The target is an XRE family transcriptional regulator from Chloroflexota.

Target sequence: MRARLTERETNDLVFELEERKYGRRFTSMELAQKANVSLDDVNRVENQIPIEDAQVVGRIARALGVRPELLRKIAGCEEMSNDELNQLHACLRQPEGEAAPECAQIGLG

Starting binder sequence: MLTLEELLKLYNEIEKKFIEFSEAKGEEKRRIAREILRLRAFFLKQALEAYFETGDPEIYNLYKYMEGGSRYTKFFLEEIKDLQ

Here is the predicted structure of the unmutated complex.
Amino acid sequence: MRARLTERETNDLVFELEERKYGRRFTSMELAQKANVSLDDVNRVENQIPIEDAQVVGRIARALGVRPELLRKIAGCEEMSNDELNQLHACLRQPEGEAAPECAQIGLG
Amino acid sequence: MLTLEELLKLYNEIEKKFIEFSEAKGEEKRRIAREILRLRAFFLKQALEAYFETGDPEIYNLYKYMEGGSRYTKFFLEEIKDLQ
Repeated sequence: MRARLTERETNDLVFELEERKYGRRFTSMELAQKANVSLDDVNRVENQIPIEDAQVVGRIARALGVRPELLRKIAGCEEMSNDELNQLHACLRQPEGEAAPECAQIGLG
Repeated sequence: MLTLEELLKLYNEIEKKFIEFSEAKGEEKRRIAREILRLRAFFLKQALEAYFETGDPEIYNLYKYMEGGSRYTKFFLEEIKDLQ
């Protein structure tokens, strides 16, 4: 069983989500603009600092194409099992819209 | 002294260069790294001066992010240790 993701793992996953959904990496400011949140909110995700405002979490999650509960795990604020992480990586190799049904089960949209 | 708006614009410009750096190889990667280091040094100086003049906490936050508190700056600083 895996505990919380490392800071490197969190940010690698954020890059992968951006690349999957938009075809490129975003600057932190571009992600903040896309999600309609502050740069500080994005920086909190980058540094694994919990965001208390559920609307902010939801906006970032929507921008990255994940459900809010998966975002909390990606940001290292909740534990992610090895099975969940392996499934997430497998799902991220698939184009958005072609992902298998089990990818939605883990919270990937 | 740069304003917050000008600092935000420069911040984003530098982050775009971090992306270019991550995709570049060889001598081009080293060239981009040197440019990032110059821009980062300029940004940090301008942000600190602007913070001393205004007391604006948003400017101080940008200083912290460019100094080492953002994903791009962290990865860049780690990676340049390996470039020799």

All structures and binding outcomes here are computed predictions, with no affinity measurements behind them.

## Design 1: L8K

L8K in the binder's first helix scores above the starting design. Lysine lies against target M29 as leucine did, plausibly using its hydrocarbon stem while its charged tip faces water. Binder N61 gains a hydrogen bond to target D40, and binder E15 loses one to target S28. The cause of the gain is unclear, but this design becomes the baseline.

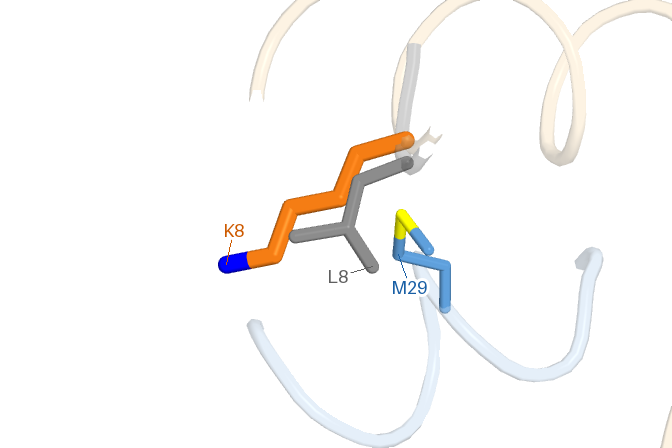
L8K beside target M29, with the old side chain gray, the new one orange and target residues blue. In every panel, a dashed line is a polar contact in that particular model; the text counts only contacts that most of the models share.

## Design 2: K8F and E15N

With K8F and E15N together, computed binding drops sharply. The baseline's K8 rests on target M29, while its E15 lies against target T27 and hydrogen-bonds to the S28 backbone. The variant cannot be placed reliably on the target, so neither its contacts nor each replacement's share of the loss can be read.

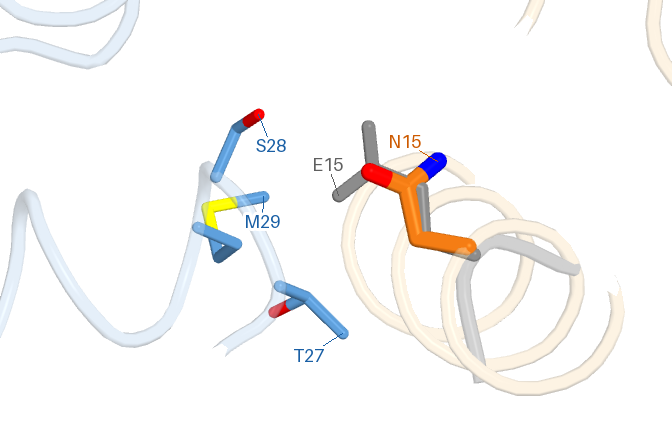
E15N with target T27, S28 and M29.

## Design 3: E15N and N61G

Pairing E15N with N61G gives a far poorer predicted binder. The shorter asparagine still meets target T27 but loses the hydrogen bond to the S28 backbone. Glycine in the third helix gives up the bond to target D40, and binder Y11 leaves target M29. E15N is common to this design and the previous one, which casts suspicion on it without isolating it.

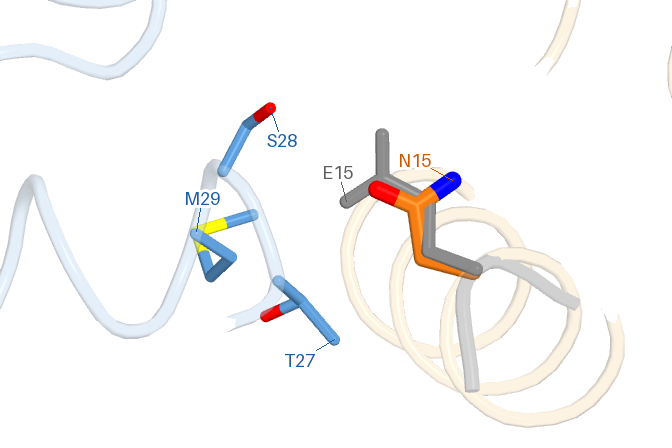
The E15N replacement near target T27, S28 and M29.

## Design 4: K16A

K16A is inferior to the baseline by the score. The first-helix lysine only grazes target T27 and E30, and alanine retains just the faint T27 contact. Lost reach or lost attraction to the acidic E30 could account for the decline.

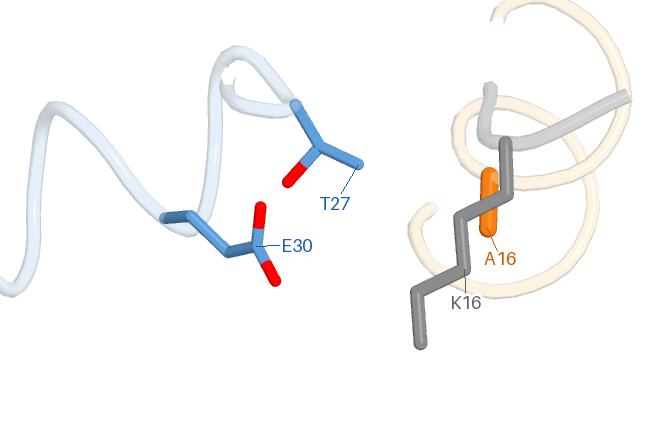
K16A with target T27 and E30.

## Design 5: F75R

F75R in the fourth helix leaves computed binding essentially unchanged. Phenylalanine lies against target R8 and N11. Arginine keeps the R8 contact and forms a salt bridge with target D12, but brings its positive charge close to that of R8. Attraction and repulsion may roughly cancel, and the baseline keeps F75.

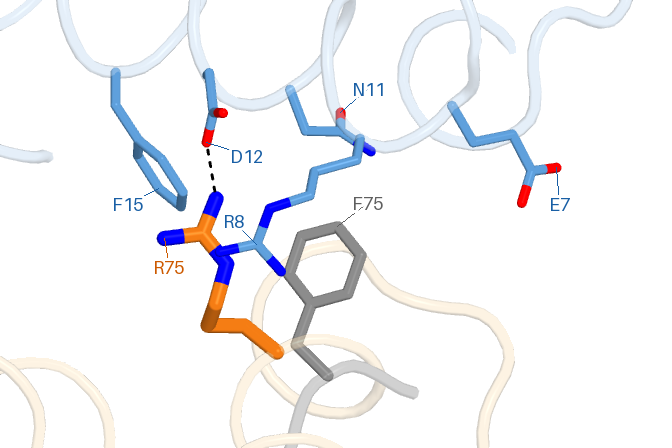
F75R among target E7, R8, N11, D12 and F15.

## Design 6: L62A

The L62A design scores below the baseline. Leucine in the third helix brushes target M29 and L39, whereas alanine makes no lasting contact, and neighboring binder N61 loses its hydrogen bond to target D40. Leucine may help fill this hydrophobic edge or support the helix that faces it.

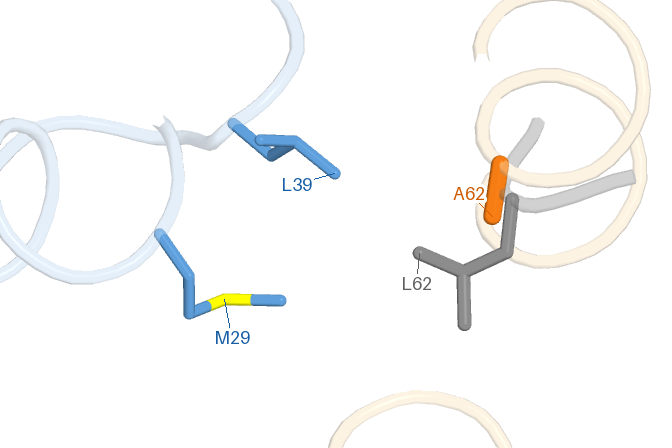
L62A near target M29 and L39.

## Design 7: I19Q and F75W

Computed binding goes down with I19Q and F75W. Glutamine trades first-helix packing on target R25 for a hydrogen bond to the target F26 backbone, and tryptophan adds target F15 to the R8 and N11 contacts. Binder E15 and K16 gain contacts too.

However, binder R71 loses its salt bridge to target E18 and its bond to the F26 backbone, and binder N61 releases target D40. These losses may outweigh the gains, though neither replacement can be singled out.

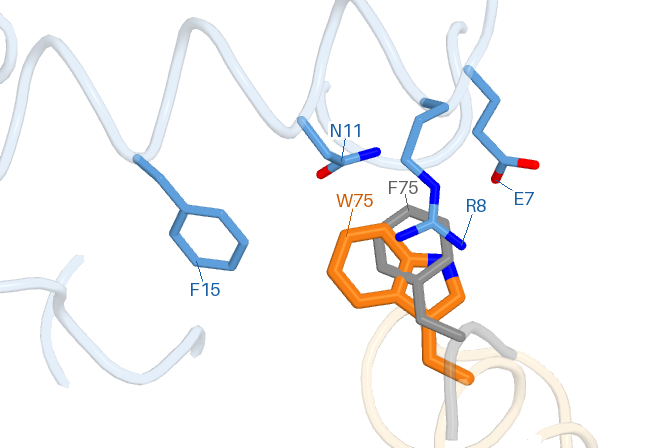
F75W with target E7, R8, N11 and F15.

## Design 8: I19T and Y72F

Combining I19T with Y72F yields a poorer predicted binder. The smaller threonine no longer reaches target R25. Phenylalanine in the fourth helix stays on target F15 but loses the T27 contact and, lacking tyrosine's hydroxyl, the hydrogen bond to the F26 backbone. Binder R71 also parts from target E18, and binder N61 from target D40, although binder E15 regains a bond to target S28. Either replacement could be responsible.

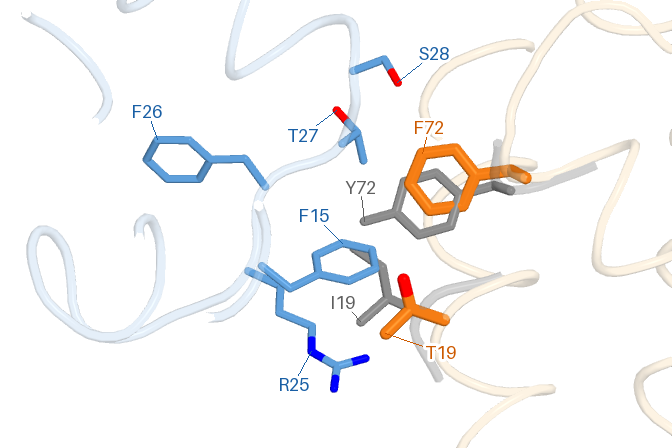
Y72F and I19T with target F15, R25, F26, T27 and S28.

## Design 9: K25R

K25R scores level with the baseline. Neither side chain in this binder loop holds a contact with the target, so little effect is expected from exchanging one positive residue for another. The baseline retains lysine.

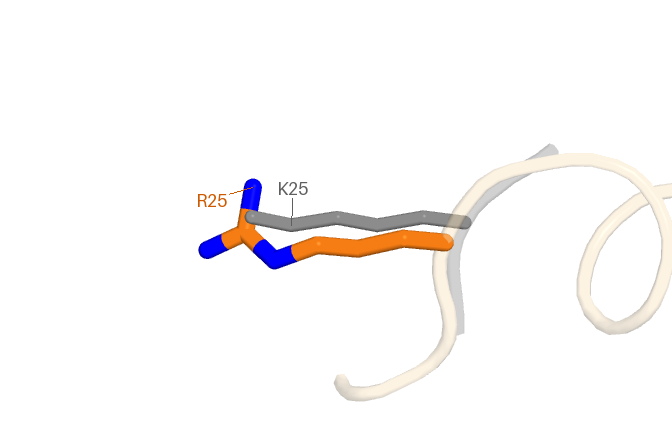
K25R, with no target residue near enough to be drawn.

## Design 10: E15Q

By the score, E15Q is inferior to the baseline. Glutamine preserves the contacts with target T27 and the S28 backbone and adds another hydrogen bond to S28. Binder G69 gains a backbone bond to target N43, while binder Y11 leaves target M29. The added bonds evidently do not ensure a better prediction, and glutamate's negative charge may matter here.

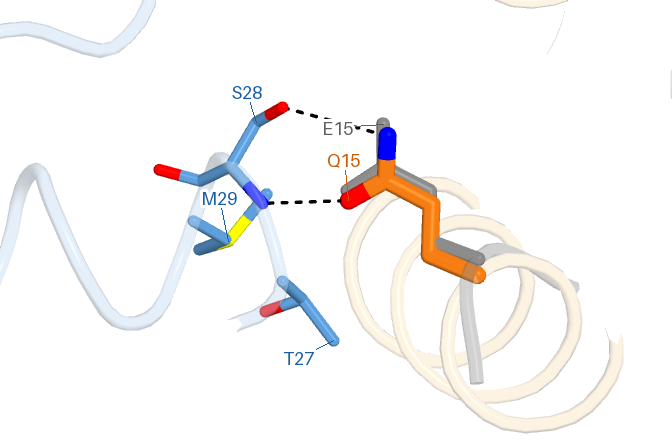
E15Q alongside target T27, S28 and M29.

## Design 11: K16R and E23V

K16R with E23V makes no appreciable difference to computed binding. Arginine turns a marginal contact with target E30 into a salt bridge, while position 23, also in the first helix, stays off the target with either residue. The bridge may be worth little in competition with water, or E23V may mask its benefit. Neither replacement is kept.

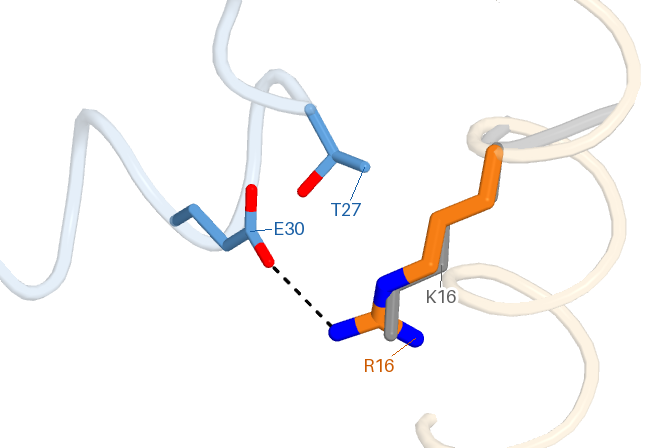
K16R near target T27 and E30.

## Design 12: F75Y

F75Y is about as good a predicted binder as the baseline. Tyrosine keeps the packing on target R8 and N11, extends it to F15, and hydrogen-bonds to R8 and D12, including their backbones. Binder G69 also bonds to target N43. The new bonds may merely replace bonds to water, and tyrosine is not adopted.

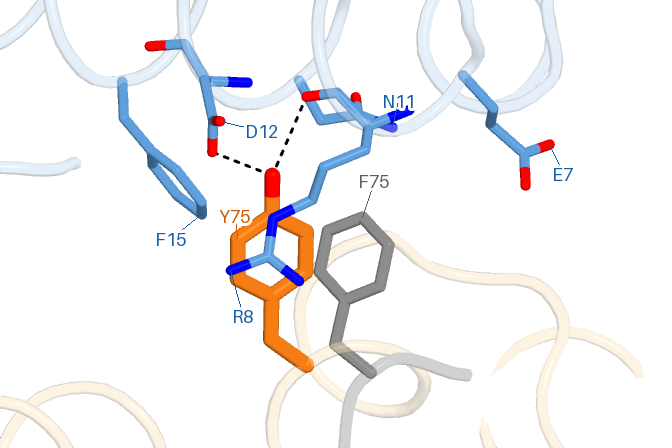
F75Y with target E7, R8, N11, D12 and F15.

## Design 13: Y72H

Computed binding goes up with Y72H, which joins L8K in the baseline. Like tyrosine, histidine lies against target F15 and T27 and hydrogen-bonds to the F26 backbone. The only added contact is between binder F75 and target D12. A smaller ring that can still donate a hydrogen bond may fit better, but the contacts do not establish why.

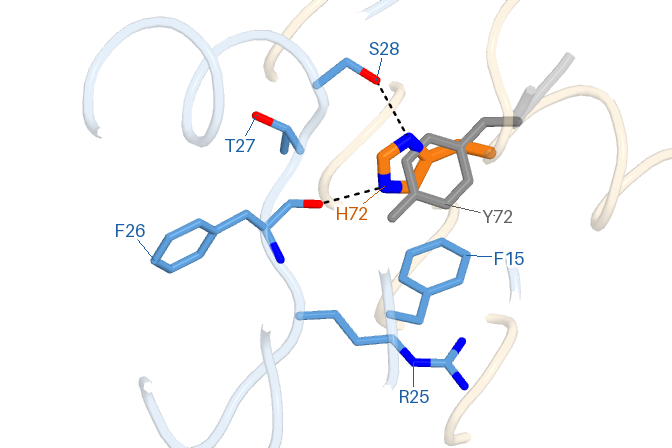
Y72H among target F15, R25, F26, T27 and S28.

## Design 14: I36L and F75R

I36L together with F75R is superior by the score, and both enter the baseline. Position 36, in the second helix, has no persistent target contact before or after. Arginine keeps the packing on target R8 and F15, gives up N11, and converts the D12 contact into a salt bridge, despite the nearby positive charges of target R8 and R25. Since F75R alone was neutral in design 5, the gain could reflect I36L acting within the binder, the new H72 background, or the combination.

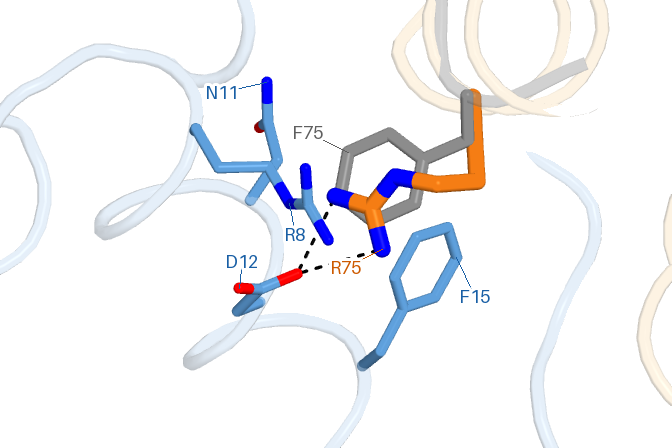
F75R with target R8, N11, D12 and F15.

## Design 15: Y11M and R75K

The score holds roughly steady with Y11M and R75K, and neither is carried forward. In the first helix, methionine meets target L39 where tyrosine met M29. Lysine preserves the salt bridge to target D12 and remains near R8, but loses the packing on R8 and F15 and the unfavorable proximity to R25. Binder I19, S22 and G69 shed contacts while binder E15 gains one, so these peripheral interactions appear exchangeable.

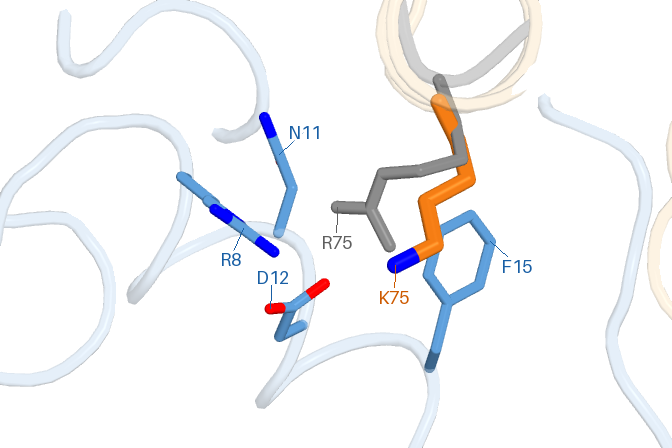
R75K beside target R8, N11, D12 and F15.

## Design 16: E15R

E15R scores far below the baseline. Glutamate lies against target T27 and accepts a hydrogen bond from the S28 backbone, whereas the arginine variant has no dependable bound arrangement. A longer, positive side chain that cannot accept that bond is probably ill suited to this site.

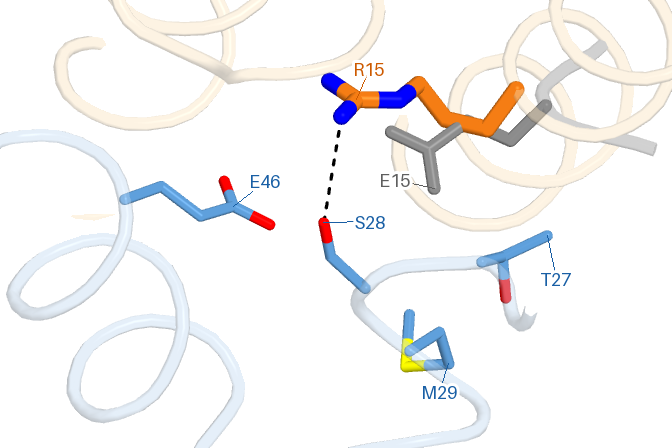
E15R with target T27, S28, M29 and E46.

## Design 17: K16M

With K16M, computed binding stays about the same, so lysine remains. Methionine settles against target T27 in place of lysine's faint contacts with T27 and E30. Alongside the alanine and arginine results, this suggests that length matters more than charge at binder position 16.

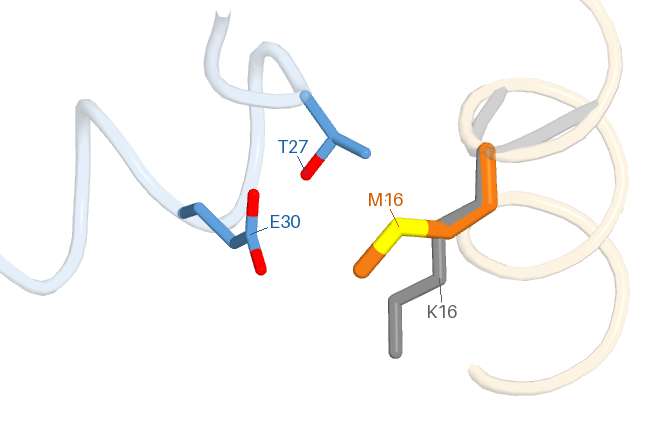
K16M next to target T27 and E30.

## Overall result and target preferences

Design 14 is the best overall, carrying L8K, I36L, Y72H and F75R. It scores far above the starting design, and its interface is predicted with confidence.

Final binder sequence: MLTLEELKKLYNEIEKKFIEFSEAKGEEKRRIARELLRLRAFFLKQALEAYFETGDPEIYNLYKYMEGGSRHTKRFLEEIKDLQ

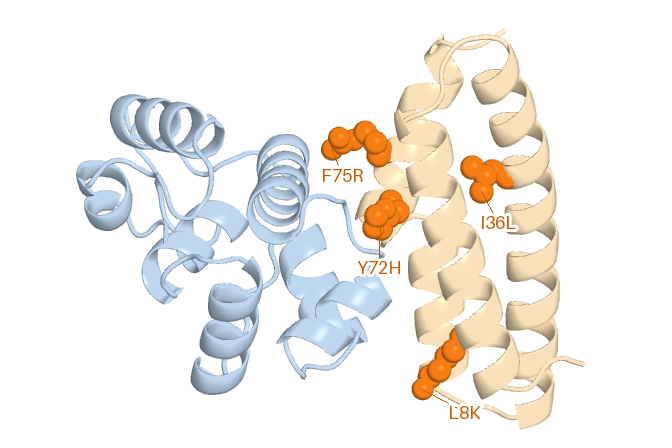
The final complex, with the target pale blue, the binder pale orange and side chains that differ from the start as orange spheres.

The predictions favor a binder that grips the target's R25 to T27 loop and the adjoining helices. Binder position 15 prefers glutamate, bonded to the target S28 backbone. Position 72 favors a ring that covers target F15 and T27 and donates a hydrogen bond to the F26 backbone, with histidine ahead of tyrosine. Binder R71, never itself replaced, forms salt bridges to target E18 and E46, and both designs that lose the E18 bridge score lower.

Around this core, binder K8, Y11 and N12 cover target M29, and binder I19 lies along the target loop. Binder Y65, G69 and K74, also left unvaried, engage target D40, N43, N47 and E7. Position 16 appears to need a long side chain, and position 62 favors leucine over alanine. Position 75 tolerates aromatic or positive residues, with the latter pairing with target D12.

The predictions argue against asparagine, glutamine or arginine at binder position 15, against alanine at 16 or 62, and against the tested pairs that replace I19. They also caution against assuming that an added hydrogen bond or salt bridge improves a design.